The target was an archaeal transcriptional regulator of the Lrp/AsnC family.

Target sequence: MVVGYILIKTEAAKEHSVYERLKHIEEVVEVHALFGEYDFIVKLEAEDFNKLGEIVVDKIRAIDGVKDTETLTGPDTLSF

Starting antibody Fv, with heavy (HC) and light (LC) chains each numbered sequentially: VH: EVKLEESGGGLVQPGGSMKLSCAASGFTRNPNHVDWVRQSPEKGLEWVAEIAHKSQGGAIHYAESVKGRFTVSRDDSKSSVYLQMNSLRAEDTGIYYCSGNVLKYWGQGTLVTVSA VL: QVVLTQSPGIMSASPGEKVTITCSASSSLLELYWFQQKPGTSPKLWIYSTSNLASGVPARFRGSGSGTSYSLTISRMEAEDAATYYCQQSDDTPYTFGGGTKLEIK

All structures and outcomes described here were computed, and none was measured.

## HC R29G, HC Q56Y and LC L30D

HC R29 lay against target V29 and formed a salt bridge with E45, HC Q56 hydrogen-bonded to Y19, V28 and V29, and LC L30 rested on D64. (Residues without a chain prefix are the target's.) Predicted affinity was essentially unchanged, and the starting design remained the baseline. The glycine lost contact, the tyrosine covered V28, V29 and V31, and the aspartate paired with R21 but neared the like-charged D64. Gains and losses may have cancelled.

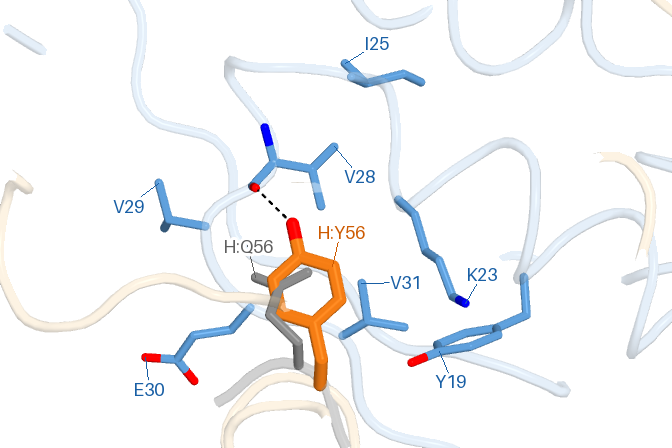
HC Q56Y near Y19, V28, V29 and V31, with the old side chain gray, the new one orange and target residues blue. Dashes in these pictures mark polar contacts in a single prediction; some don't hold up in repeat predictions, and the text doesn't count them.

## LC D92E

LC D92, in CDR-L3, hydrogen-bonded to H16 and sat near the negative E20. Lengthening it was predicted to be harmless but no improvement, so the baseline stood. The glutamate made no lasting contact; relief from repulsion perhaps offset the lost bond.

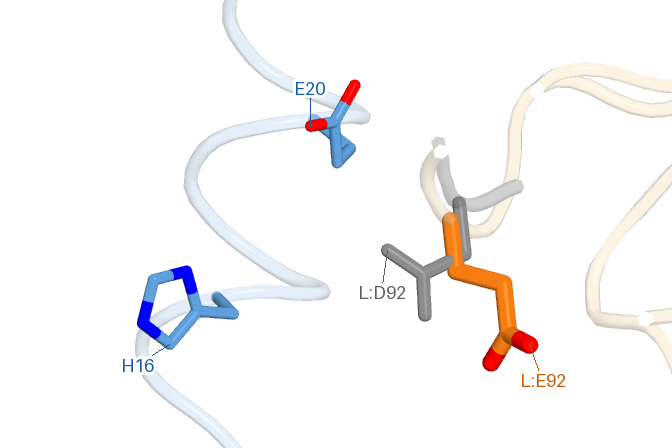
LC D92E beside H16 and E20.

## LC Y95F

LC Y95 hydrogen-bonded to E20 and K23 on a target helix. Removing its hydroxyl was predicted to destabilize the complex, and the swap was dropped. The phenylalanine could not be placed reliably, but its ring cannot form those bonds, which probably explains the cost.

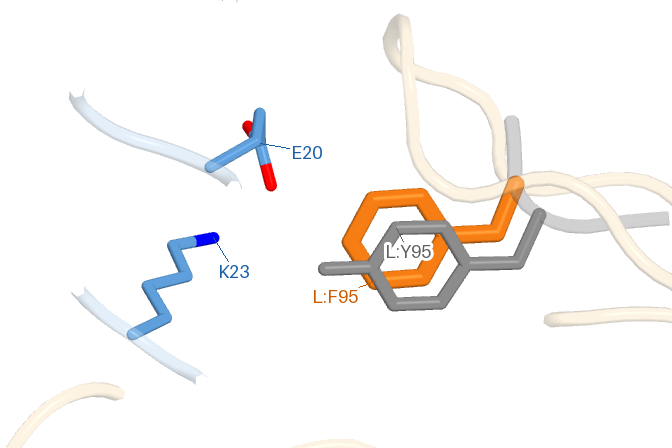
LC Y95F with E20 and K23.

## LC L30S

This variant put serine in place of the CDR-L1 leucine resting on D64. Predicted affinity was higher, and it became the baseline. The serine hydrogen-bonded to R21. A small polar group plausibly suited these charged surroundings better than a hydrocarbon.

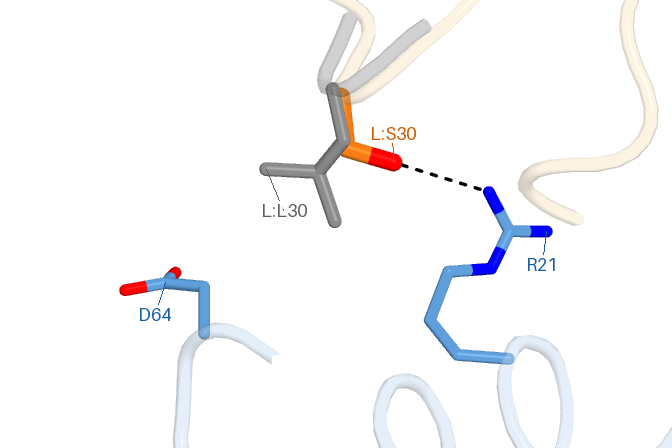
LC L30S near R21 and D64.

## HC N32Y

HC N32, in CDR-H1, hydrogen-bonded to the backbone of V28. Tyrosine there was predicted to be severely damaging and was discarded. Its position was too uncertain to reveal a cause, though a large ring may not have fitted so near the target's main chain.

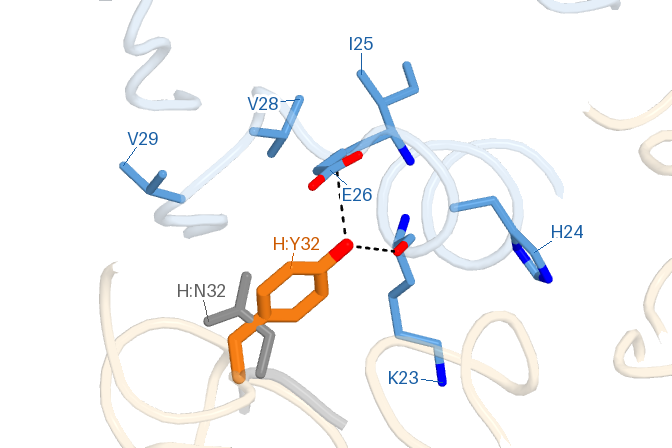
HC N32Y beside the target stretch from K23 to V29.

## LC Y95E

Glutamate replaced the tyrosine bonded to E20 and K23. The variant was predicted to destabilize the complex greatly and was not kept. No dependable geometry emerged. A carboxylate could in principle pair with K23, but repulsion from E20 and loss of the ring probably outweighed that.

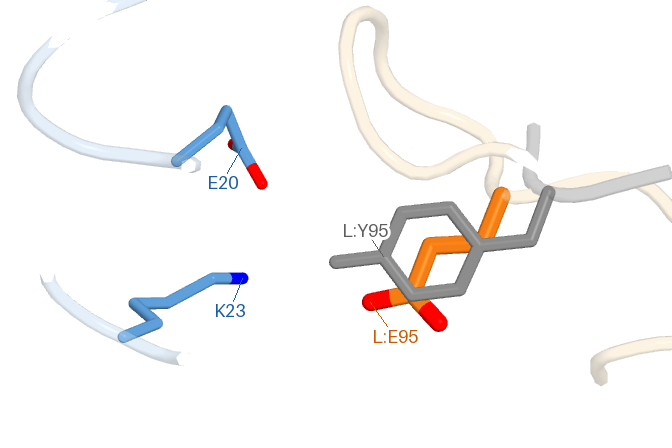
LC Y95E with E20 and K23.

## HC Q56W

HC Q56, in CDR-H2, bonded to Y19 through its own backbone and also to the backbone of V28 and V29. Tryptophan was predicted to be advantageous and joined LC S30 in the baseline. It kept the Y19 bond and nestled among Y19, L22, K23, V28 and V31. Covering this largely nonpolar patch between helix and strand apparently outweighed losing glutamine's other bonds, the HC N32 bond to V28 and the packing of HC K104 on E26.

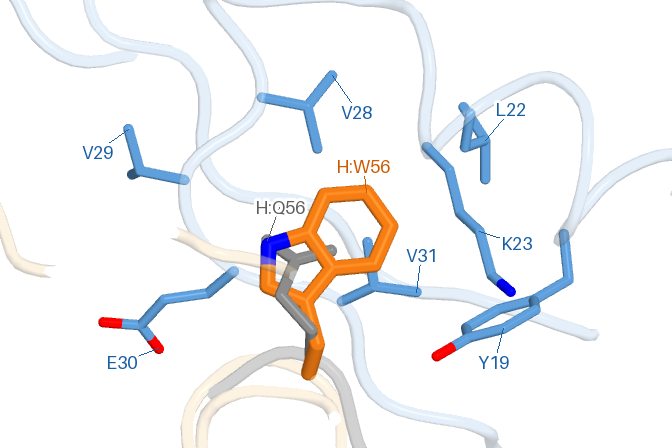
HC Q56W among Y19, L22, K23, V28 and V31.

## HC G57P

The adjacent HC G57 only grazed V31. Proline was predicted to be harmful, leaving the baseline as it was. It contacted Y19 and V31 and took over the backbone bond to Y19 from HC W56, while HC N32 and HC N101 gained bonds to V28 and E26. These contacts did not explain the decline; the loop may have needed glycine's conformational freedom.

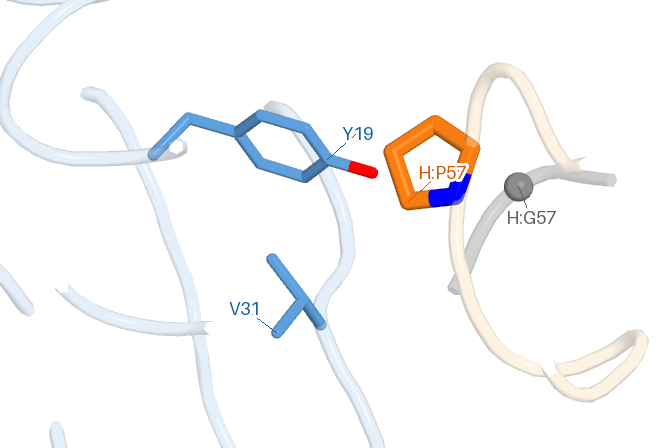
HC G57P next to Y19 and V31.

## LC Y95G

This swap removed the entire side chain that bridged E20 and K23. Predicted affinity was lower, and tyrosine stayed. Glycine made no stable contact, and the bonds from LC S90 to R21 and LC D92 to H16 also vanished, suggesting that the tyrosine helped position its loop.

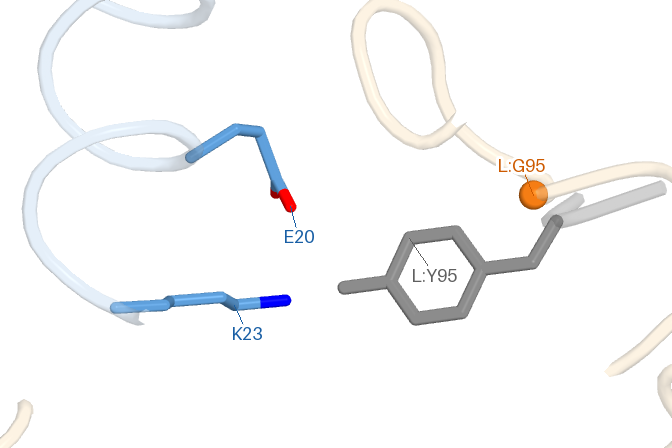
LC Y95G with E20 and K23.

## HC W56F

A smaller ring replaced the tryptophan lying against Y19, L22, K23, V28 and V31. The change was predicted to destabilize the complex, so tryptophan was retained. Phenylalanine touched V28 through V31 but no longer packed against the helix, much like the earlier tyrosine. Evidently only the larger indole spanned both surfaces.

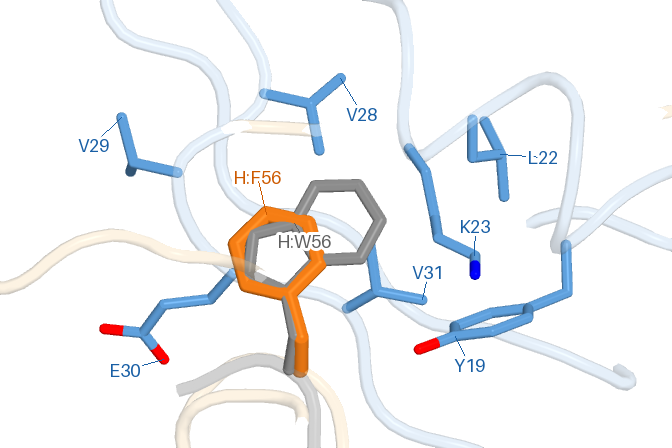
HC W56F near Y19, L22, K23 and V28 through V31.

## HC E50W

HC E50, in CDR-H2, formed a salt bridge with K23. Tryptophan was predicted to be tolerated without benefit and was not adopted. It leaned on Y19, while LC D92 lost its bond to H16. The salt bridge seemed dispensable, perhaps because aromatic packing compensated.

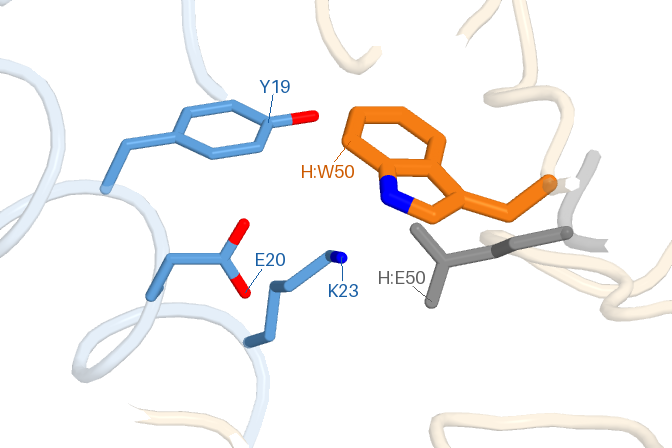
HC E50W near Y19, E20 and K23.

## HC G57K, HC V102T and LC Y95F

HC G57 skimmed V31, HC V102 in CDR-H3 sat against K23 and H24, and LC Y95 bonded to E20 and K23. Together the swaps were predicted to be very harmful, and none was kept. The lysine reached target H32, the threonine added a bond to the K23 backbone, and the phenylalanine merely lay against E20. HC W56 lost its Y19 bond. LC Y95F, already unfavorable alone, probably contributed, but the other effects could not be separated.

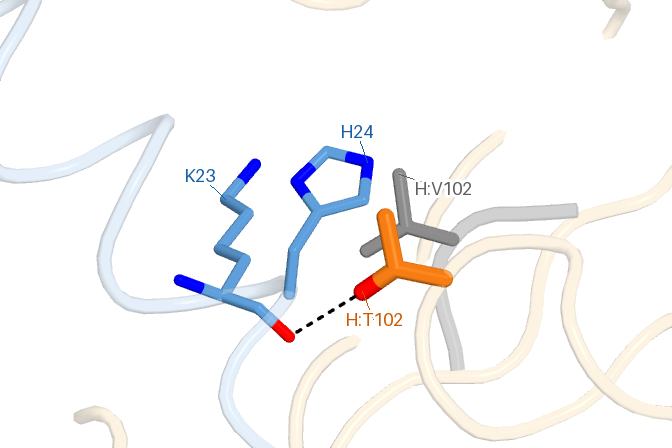
HC V102T against K23 and H24.

## LC S90F

LC S90 hydrogen-bonded to R21 through its backbone. With phenylalanine, predicted affinity was lower, and the swap was abandoned. The ring met H24 and the R21 bond disappeared, although HC N32 and HC W56 gained bonds to V28. The added bulk may have displaced CDR-L3 from the arginine.

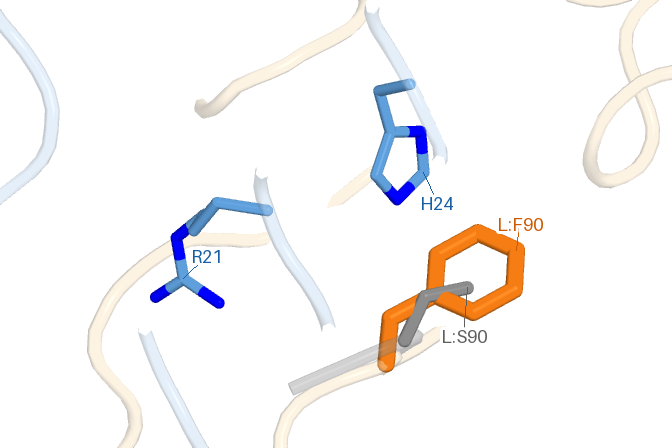
LC S90F beside R21 and H24.

## HC N32Q, HC K104R and LC E31D

In this baseline HC N32 only brushed V28 and V29, HC K104 formed a salt bridge with E26, and LC E31 both packed and paired with R21. The combination was predicted to be neutral and was not carried forward. Glutamine stayed marginal and both salt bridges survived, although aspartate lost the packing. Charge seemed to matter more than exact shape.

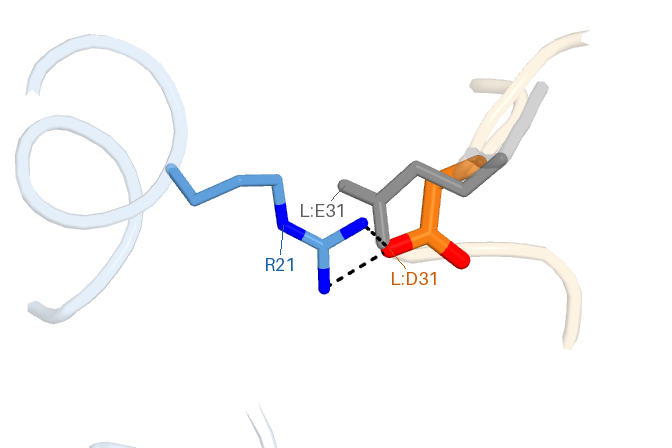
LC E31D with R21.

## HC G57F, LC S90A and LC T93V

HC G57 and LC T93 lay at the fringes of V31 and E20, respectively, and the LC S90 backbone bonded to R21. The variant was predicted to be damaging, and the baseline held. Phenylalanine contacted Y19, alanine preserved the R21 bond, and valine made no persistent contact. No single cause was evident, although every variant replacing HC G57 had fared worse.

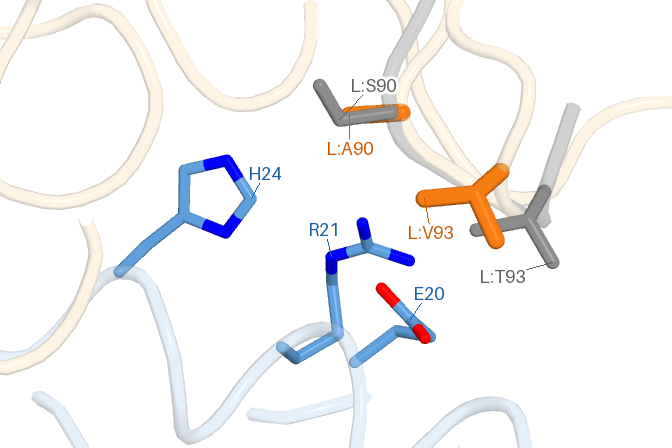
LC S90A and LC T93V near E20, R21 and H24.

## HC E50I, HC S55T and LC S30N

HC E50 paired with K23, while HC S55 lay against E30 and bonded to the backbone of V29 and V31. LC S30 by now scarcely reached R21. These swaps were jointly predicted to stabilize the complex, and all entered the baseline. Isoleucine gave up the salt bridge, threonine preserved serine's contacts, and asparagine lightly touched K14, S17 and D64. HC N32 gained bonds to the E26 and V28 backbone, and HC W56 traded its Y19 bond for one to V28. The heavy chain may have seated better, but no individual swap could be credited.

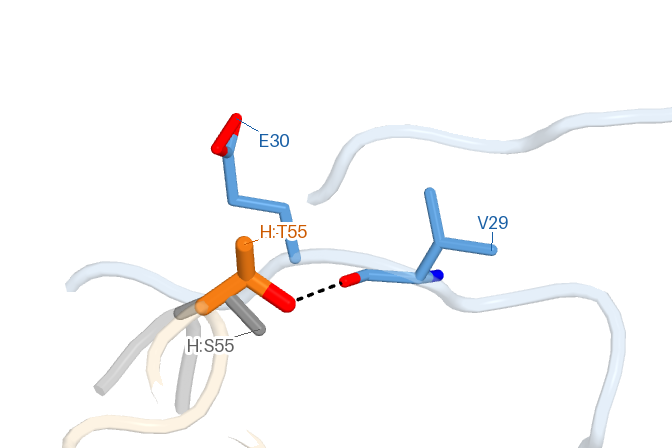
HC S55T alongside V29 and E30.

## What the predictions favored

The best design carried HC E50I, HC S55T, HC Q56W and LC L30N. Its predicted affinity was far higher than that of the start, with moderate confidence in the modelled interface.

Final sequence: VH: EVKLEESGGGLVQPGGSMKLSCAASGFTRNPNHVDWVRQSPEKGLEWVAIIAHKTWGGAIHYAESVKGRFTVSRDDSKSSVYLQMNSLRAEDTGIYYCSGNVLKYWGQGTLVTVSA VL: QVVLTQSPGIMSASPGEKVTITCSASSSLNELYWFQQKPGTSPKLWIYSTSNLASGVPARFRGSGSGTSYSLTISRMEAEDAATYYCQQSDDTPYTFGGGTKLEIK

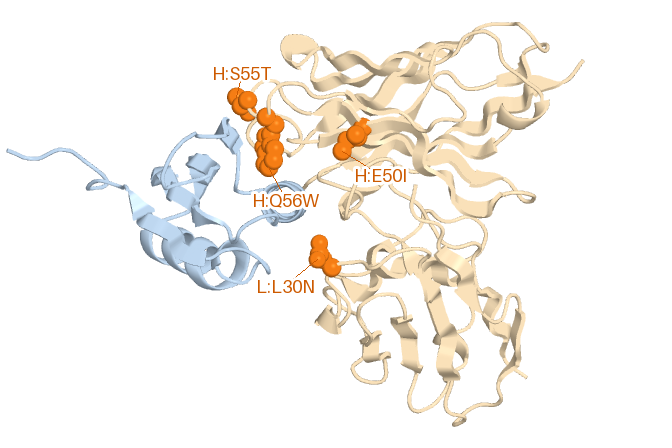
The final complex, with the target pale blue, the binder pale orange and side chains differing from the start as orange spheres.

The predictions favored tryptophan at HC 56, spanning the patch from Y19 to V31, and tyrosine at LC 95, bonding to E20 and K23. Around these, small hydroxyl side chains suited HC 55, where the backbone paired with the target strand, and small polar ones suited LC 30. Salt bridges persisted from a basic HC 104 to E26 and from acidic LC 31 and LC 91 to R21, whereas HC 50 needed no charge. HC V102 and LC Y33 contacted H24, though their importance was never isolated.

The predictions argued against replacing HC G57 or LC Y95, shrinking HC W56, and placing bulky rings at HC 32 or LC 90, where asparagine and serine formed hydrogen bonds to the target.